User: What is the target?

Expert: It is an antitoxin Xre-like helix-turn-helix domain-containing protein from Gammaproteobacteria, possibly just one domain of it.

Target sequence: MTARTREQPDPAMVLSKAVLNAARQLTLRQDELGRVLGVHRSAITRLKKNLDLQPDSKQGELALLLIRAARALFALTGGDEDWIRHFMRSPNHLTDV

User: The binder is an antibody Fv that starts as: VH: EVQLVESGGGLIQPGGSLRLSCAASGLTISDKYMHWVRQAPGKGLEWVSVLSLDGNTYYADSVKGRFTISRNNSKNTLYLQMNSLRAEDTAIYYCARLYGFGFDSWGQGTLVTVSS VL: DIQMTQSPSSVSASVGDRVTITCRASQGVDFELAWYQQKPGKAPQLLIYAAEYLQSGVPPRFSGSGSGTDFTLTITSLQPEDFASYYCQQSYDKTPLTFGGGTKVEIK

In silico complex, binder last:
């Protein structure tokens, strides 16, 4: 049985896919992504299934900031996954957000 | 369905004040990014102000210090208080909701004319 | 501030024509680019969000492409209702959000 995707995505689906891709590029675990978005890891499981992260929510704001950080880091490192992983795990990478 | 209805525009002399209102239905403005965007006659679109989710307000440099965005949650209404009006403030003023990556809801606009 | 430069400022075209409008940002805006259609006397309407995705209800003859600094709106077969002004807008820097200067598509 083949699951059908939506023919016309909406902004929530676009944002959800973008933040999940950003988390994958930054090598974040589900619990880590949950902490960035201010939600429990189980909410990340539901996000992966439903693709319904609302842009006009606090979680949506945080998601957009994470997406921007991932794109900036990817540009700075030329997409070097080992360097990205090292930077993400560095003690000097401390954000209060 | 989302509906935004602006009112309060009119003819005013330079230095005067007006308050614009945007009555919303189909959405709750207190948890949305609500904006004012204006368009001078025959010109393009210009962002004016935003009321962010945390209640902070931000303004275009051209209106900073003269305009104040606010809301009344019980009336589900957004406001733009416009003081020290100038001829260059003449425009149609739209309220609009930013949803992720674009303004997906707009009012029909209210005209403000600042003329002697 | 991020400046958005649209070209052309106007284009004369016939029904059935392919029309291409470009938008260039003065600095990278990733995919955070929207396109709007505005008919005389009406509010703008969202056509394209996040550079390439059609807003609900927008006909498939409209398409958007690009990322970073260079973006394109294409109408593949111009219809009578498509004669309007078109604006791009970046949301990468939200204060201020900035629009292109507009492109008027006129009947030839």

Where does it sit?

Expert: The site spans target residues 8–15 and 54–71, each stretch running from loop into helix. Numbering is sequential along each chain, not a standard antibody scheme. Binder residues carry VH or VL, and the rest are the target's. Every structure and outcome here is computed, with nothing measured in a lab. Each step is compared with the template, the best design so far.

User: The first step is VL Tyr49→Asn with VL Ser56→Gly. The framework tyrosine packs against Asp10, Pro11 and Val14 and hydrogen-bonds to the backbone of Pro9 and Asp10. The CDR-L2 serine grazes Gln8.

Expert: The pair ranks worse, with no reliable placement on the target. Asparagine may be too small to cover that patch, though the glycine could contribute.

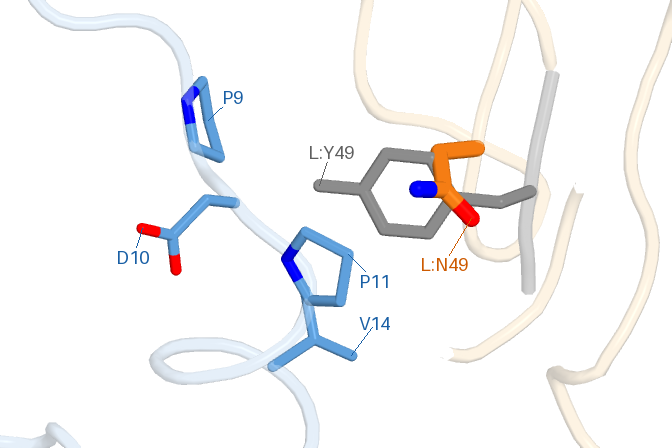
VL Tyr49→Asn beside Pro9, Asp10, Pro11 and Val14, with the old side chain gray, the new one orange and target residues blue. Throughout, dashed lines are the polar contacts of just the one model drawn; the text follows the consensus of the predictions, so the two can differ.

User: What about VH Asp31→Ala with VL Tyr53→Pro? The CDR-H1 aspartate brushes Asp56, and the CDR-L2 tyrosine rests on Pro9 and Val14.

Expert: Predicted affinity is far lower, and the binding geometry is uncertain. Proline removes an aromatic face and constrains the backbone, making it the likelier cause.

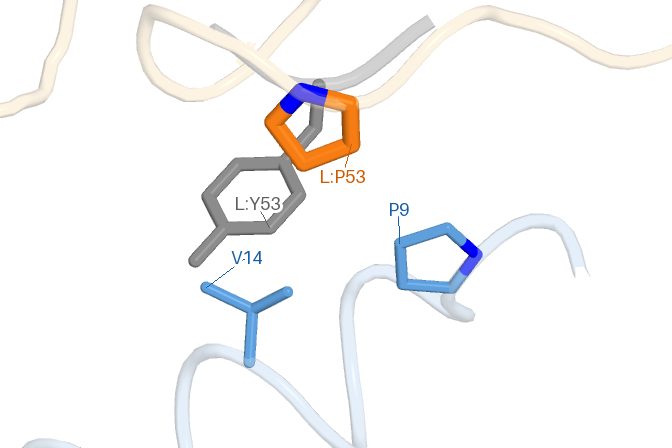
VL Tyr53→Pro near Pro9 and Val14.

User: Next come VH Tyr99→Phe and VL Asp30→Ala. The CDR-H3 tyrosine lies against Pro11, Pro55 and Asp56 and hydrogen-bonds to Gln54. The CDR-L1 aspartate touches Arg71.

Expert: This is computed to be strongly unfavorable, leaving no dependable pose. A hydrogen-bonding hydroxyl and a negative charge beside arginine disappear together, so either may matter.

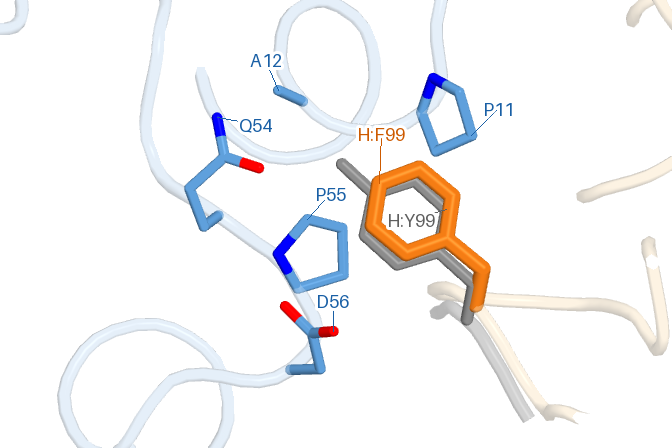
VH Tyr99→Phe among Pro11, Gln54, Pro55 and Asp56.

User: And VH Tyr99→Val with VL Glu32→Trp? That CDR-L1 glutamate packs against Leu64 and forms a salt bridge with Arg68.

Expert: It ranks far worse, and its contacts cannot be read reliably. Valine probably cannot span the two prolines, and tryptophan cannot form the salt bridge.

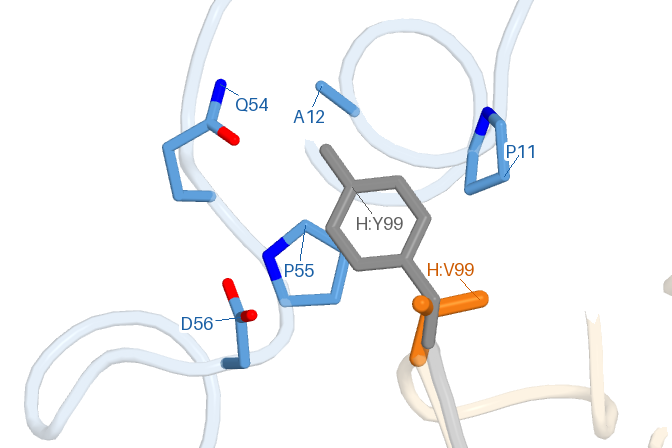
VH Tyr99→Val, laid onto the template's pose, near Pro11, Gln54, Pro55 and Asp56.

User: Suppose VH Tyr99→Phe comes with VH Gly100→Ser, whose glycine only skims Pro55.

Expert: Predicted affinity is much lower, with no settled arrangement. Both phenylalanine variants give up the hydrogen bond to Gln54, suggesting it matters, although serine might also disturb CDR-H3.

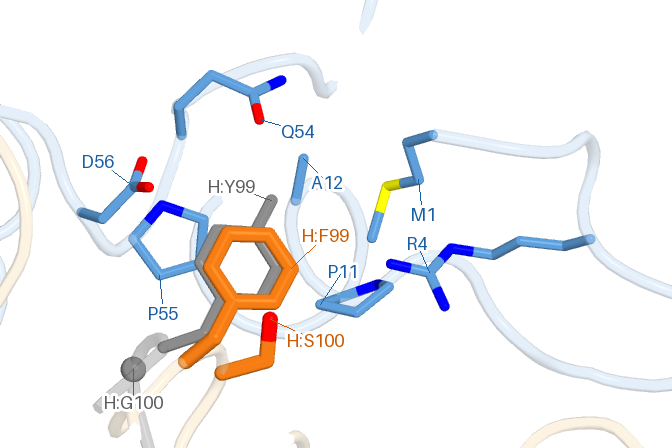
VH Tyr99→Phe and VH Gly100→Ser near Pro11, Gln54, Pro55 and Asp56.

User: How about VH Tyr99→Lys with VH Phe101→Tyr? The CDR-H3 phenylalanine sits against Pro11, Val14 and Leu15.

Expert: Together they rank far worse, and the Fv has no clear position. Lysine lacks a flat ring, while the new tyrosine may push a hydroxyl into a nonpolar patch.

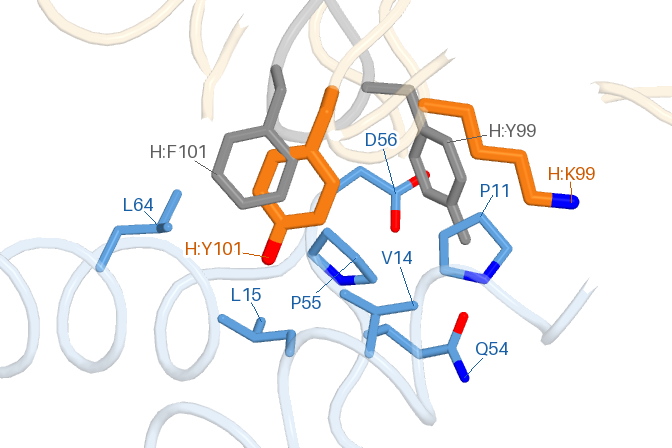
VH Tyr99→Lys and VH Phe101→Tyr near Pro11, Val14, Leu15, Pro55 and Asp56.

User: What do VL Asp30→Thr and VL Tyr49→Arg do, replacing the contacts with Arg71 and the Pro9–Val14 stretch?

Expert: They are computed to be very unfavorable, and the pose is unresolved. Arginine could in principle pair with Asp10, but may suit Pro11 and Val14 poorly. Threonine also removes the charge beside Arg71.

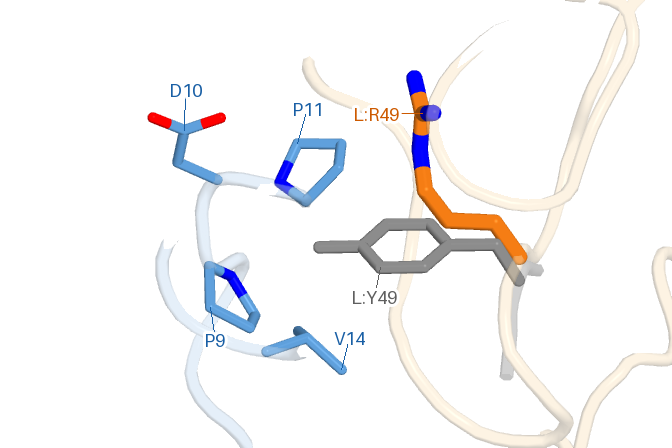
VL Tyr49→Arg beside Pro9, Asp10, Pro11 and Val14.

User: Take VL Glu32→Val alone, at the contact with Leu64 and Arg68.

Expert: Predicted affinity is lower, with no trustworthy pose. This isolates the glutamate. Valine is chemically compatible with Leu64, so losing the Arg68 salt bridge is the likely cost.

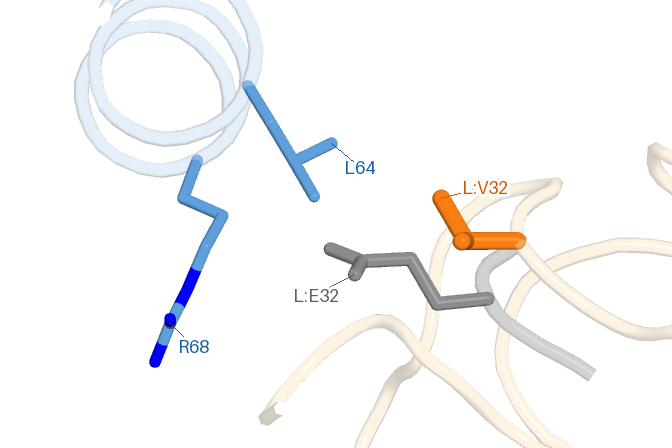
VL Glu32→Val beside Leu64 and Arg68.

User: What of VL Asp30→Glu, by Arg71, with VL Tyr49→Leu, by Asp10, Pro11 and Val14?

Expert: The variant ranks far worse and cannot be placed with confidence. It retains both charge and hydrophobicity, so shape may be at issue, whether the longer acid or the missing ring.

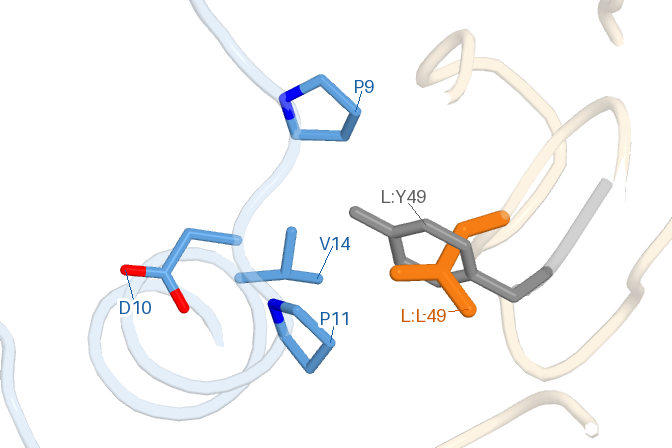
VL Tyr49→Leu beside Pro9, Asp10, Pro11 and Val14.

User: Then VL Asp30→Phe and VL Glu32→Tyr replace the acids facing Arg71 and Arg68.

Expert: That is computed to be unfavorable, and the interface is poorly defined. Aromatic rings can stack on arginine, but here they apparently do not substitute for complementary charge.

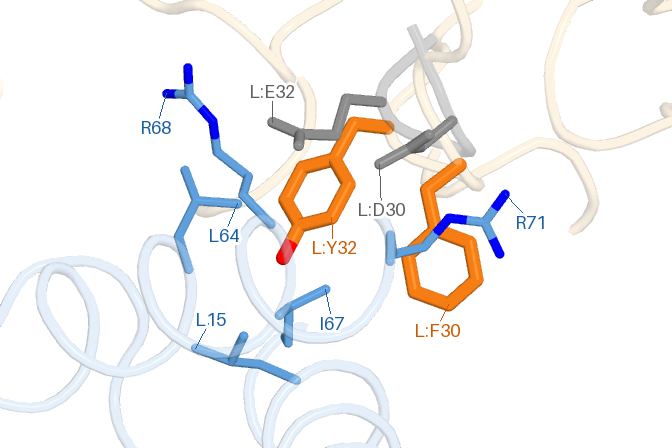
VL Asp30→Phe and VL Glu32→Tyr near Leu64, Ile67, Arg68 and Arg71.

User: And VL Tyr49→Phe alone? The tyrosine has those backbone hydrogen bonds to Pro9 and Asp10, plus its packing.

Expert: It ranks better and becomes the template. VL Phe49 packs against Asp10 and Pro11, though the hydrogen bonds and Val14 contact go, as does VH Tyr33's packing on Glu61. The ring seems to be what this position needs, consistent with the asparagine, arginine and leucine variants. The contacts don't explain why dropping the hydroxyl helps.

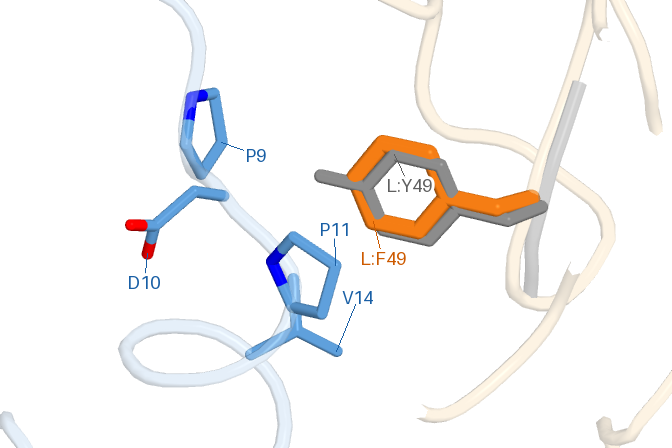
VL Tyr49→Phe beside Pro9, Asp10, Pro11 and Val14.

User: Next is VH Gly100→Leu with VL Phe31→Ser. The glycine skims Pro55, and the CDR-L1 phenylalanine lies against Arg71.

Expert: Predicted affinity is far lower, without a credible pose. Leucine may crowd CDR-H3, and serine offers Arg71 little surface.

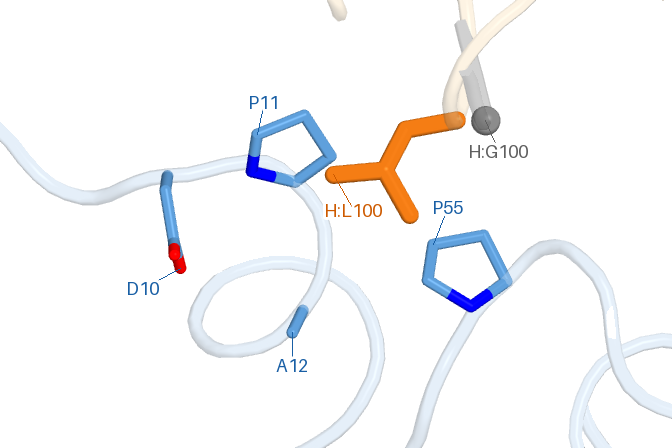
VH Gly100→Leu, laid onto the template's pose, near Asp10, Pro11, Ala12 and Pro55.

User: What about VL Leu54→Phe in CDR-L2, where leucine just reaches Gln8?

Expert: This ranks worse. The phenylalanine packs against Arg6 instead, and that contact does not explain the decline.

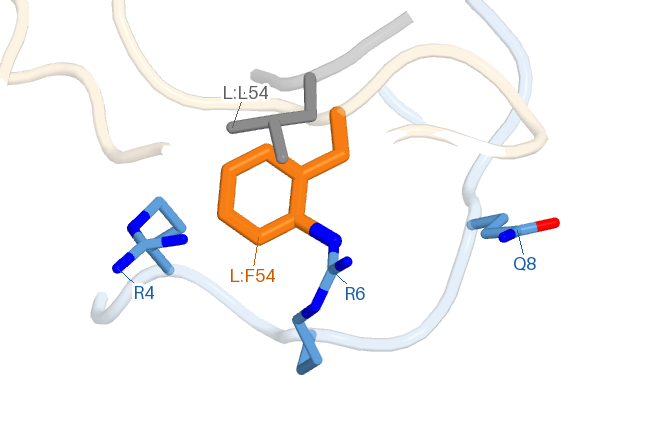
VL Leu54→Phe near Arg4, Arg6 and Gln8.

User: Consider VL Tyr53→Phe with VL Tyr92→Asp. The first covers Pro9 and Val14. The second, in CDR-L3, packs against Arg68 and hydrogen-bonds to it through the backbone.

Expert: The combination is computed to be strongly unfavorable, and its placement is doubtful. Aspartate complements Arg68's charge but sacrifices the ring's packing. That looks the bigger disruption, though VL Tyr53's hydroxyl may also matter.

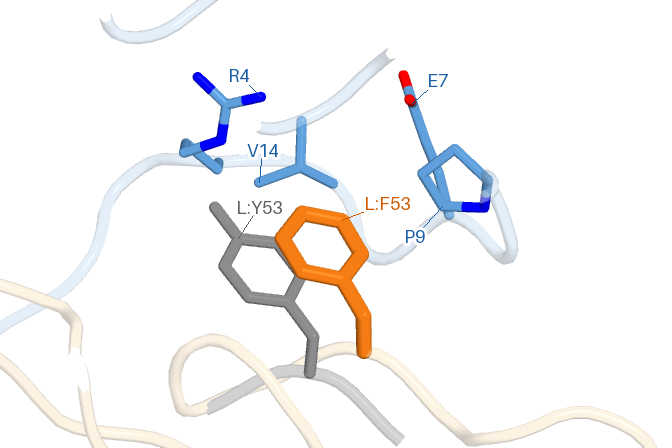
VL Tyr53→Phe near Pro9 and Val14.

User: How do VH Asp31→Asn and VH Tyr33→Trp fare in CDR-H1? The aspartate brushes Asp56, while the tyrosine packs against Asp56 and hydrogen-bonds to Glu61.

Expert: Predicted affinity is higher, so both join the template. VH Asn31 still brushes Asp56, and VH Trp33 keeps the Glu61 hydrogen bond without the Asp56 packing. Elsewhere, VH Asp54 gains a salt bridge with Lys58. Removing a negative charge near Asp56 plausibly helps, but neither substitution is isolated.

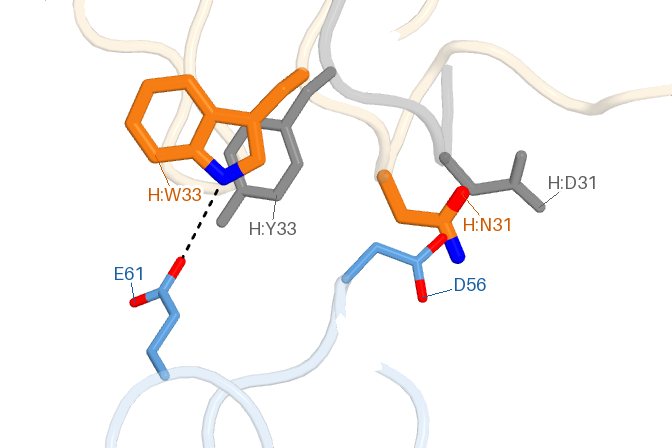
VH Asp31→Asn and VH Tyr33→Trp beside Asp56 and Glu61.

User: Now VH Tyr99→His with VL Phe49→Tyr. The tyrosine spans Pro11, Gln54, Pro55 and Asp56, and the phenylalanine currently touches Asp10, Pro11 and Val14.

Expert: They rank far worse, with no convincing pose. The VL reversion undoes an earlier gain, but the starting design accommodates that tyrosine. Histidine is therefore the stronger suspect, perhaps too short to reach Gln54 while covering the prolines.

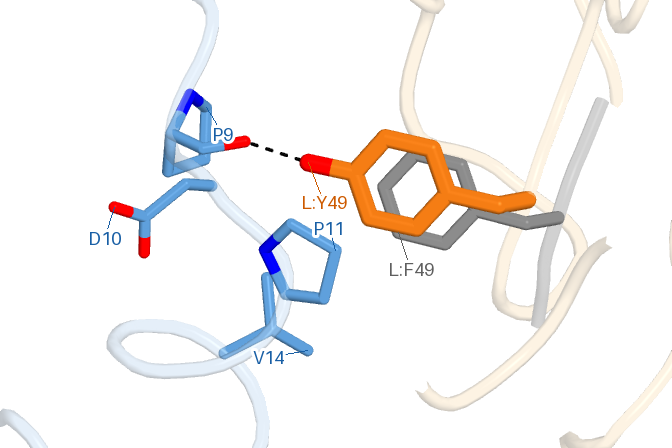
VL Phe49→Tyr beside Pro9, Asp10, Pro11 and Val14.

User: What about VH Leu53→Tyr with VL Phe31→Tyr? The CDR-H2 leucine contacts Asp56, Ser57 and Glu61, and the phenylalanine now contacts Leu64, Ile67 and Arg71.

Expert: Predicted affinity is much lower. VH Tyr53 packs against Lys58 and Glu61 and hydrogen-bonds to Glu61, but the VH Trp33–Glu61 bond and VH Asp54–Lys58 bridge vanish. VL Tyr31 keeps only Arg71. The new hydrogen bond seems to displace existing interactions, while the VL hydroxyl may suit Leu64 and Ile67 poorly.

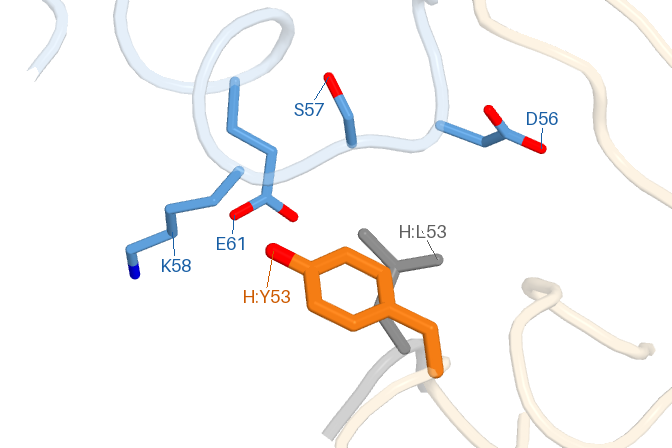
VH Leu53→Tyr beside Asp56, Ser57, Lys58 and Glu61.

User: And VH Leu98→Phe with VH Phe103→Leu? Neither CDR-H3 residue touches the target consistently.

Expert: The swap is computed to be favorable and enters the template. Neither new residue makes a steady contact, so any benefit is presumably indirect, perhaps through the loop's shape.

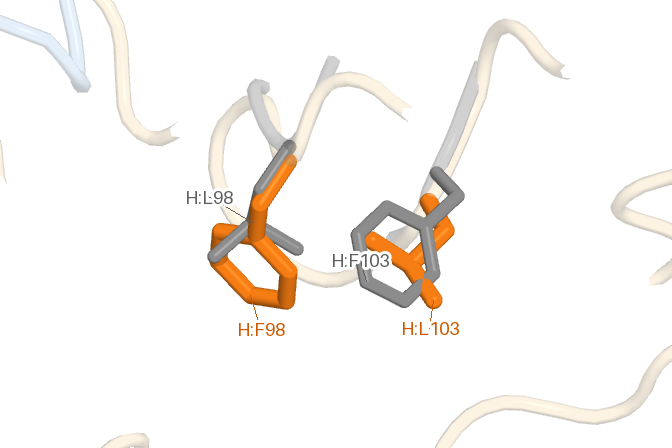
VH Leu98→Phe and VH Phe103→Leu, with no target residue close enough to be drawn.

User: Which design is best overall?

Expert: That one, carrying VL Tyr49→Phe, VH Asp31→Asn, VH Tyr33→Trp, VH Leu98→Phe and VH Phe103→Leu. It ranks far better than the start, although its predicted interface is only moderately confident.

Final sequence: VH: EVQLVESGGGLIQPGGSLRLSCAASGLTISNKWMHWVRQAPGKGLEWVSVLSLDGNTYYADSVKGRFTISRNNSKNTLYLQMNSLRAEDTAIYYCARFYGFGLDSWGQGTLVTVSS VL: DIQMTQSPSSVSASVGDRVTITCRASQGVDFELAWYQQKPGKAPQLLIFAAEYLQSGVPPRFSGSGSGTDFTLTITSLQPEDFASYYCQQSYDKTPLTFGGGTKVEIK

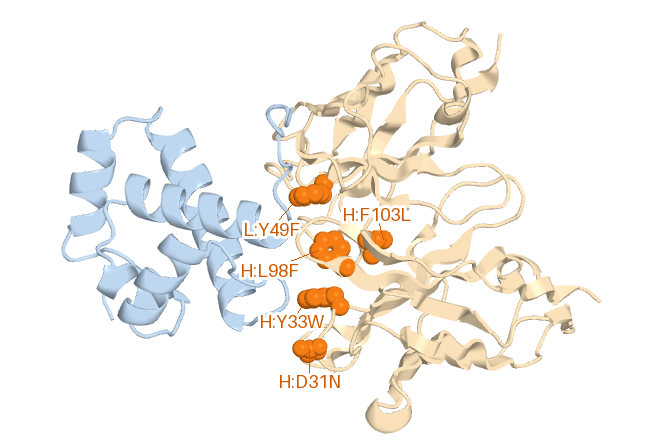
The final complex, with the target pale blue, the binder pale orange and side chains that differ from the start as orange spheres.

User: So what does this target want from a binder?

Expert: The predictions favor aromatic rings over the Pro9–Leu15 stretch, supplied by VL Phe49, VL Tyr53 and VH Phe101. VH Tyr99 covers Pro11 and Pro55 and hydrogen-bonds to Gln54. Every variant replacing it ranks far worse, though always with a second substitution.

Around Arg68 and Arg71, they favor acids at VL Asp30 and VL Glu32, flanked by the rings of VL Phe31 and VL Tyr92. The glutamate has the most direct support. At the acidic Asp56 and Glu61, they favor a neutral VH Asn31, a hydrogen-bond donor in VH Trp33 and compact packing from VH Leu53, with VH Lys32 forming a salt bridge to Asp56 in the final model.

They argue against removing the contacting rings or the acids facing the arginines, and against extra bulk at VL Leu54. More tentatively, they disfavor enlarging VH Gly100 or VH Leu53, and adding hydroxyls against the nonpolar patches.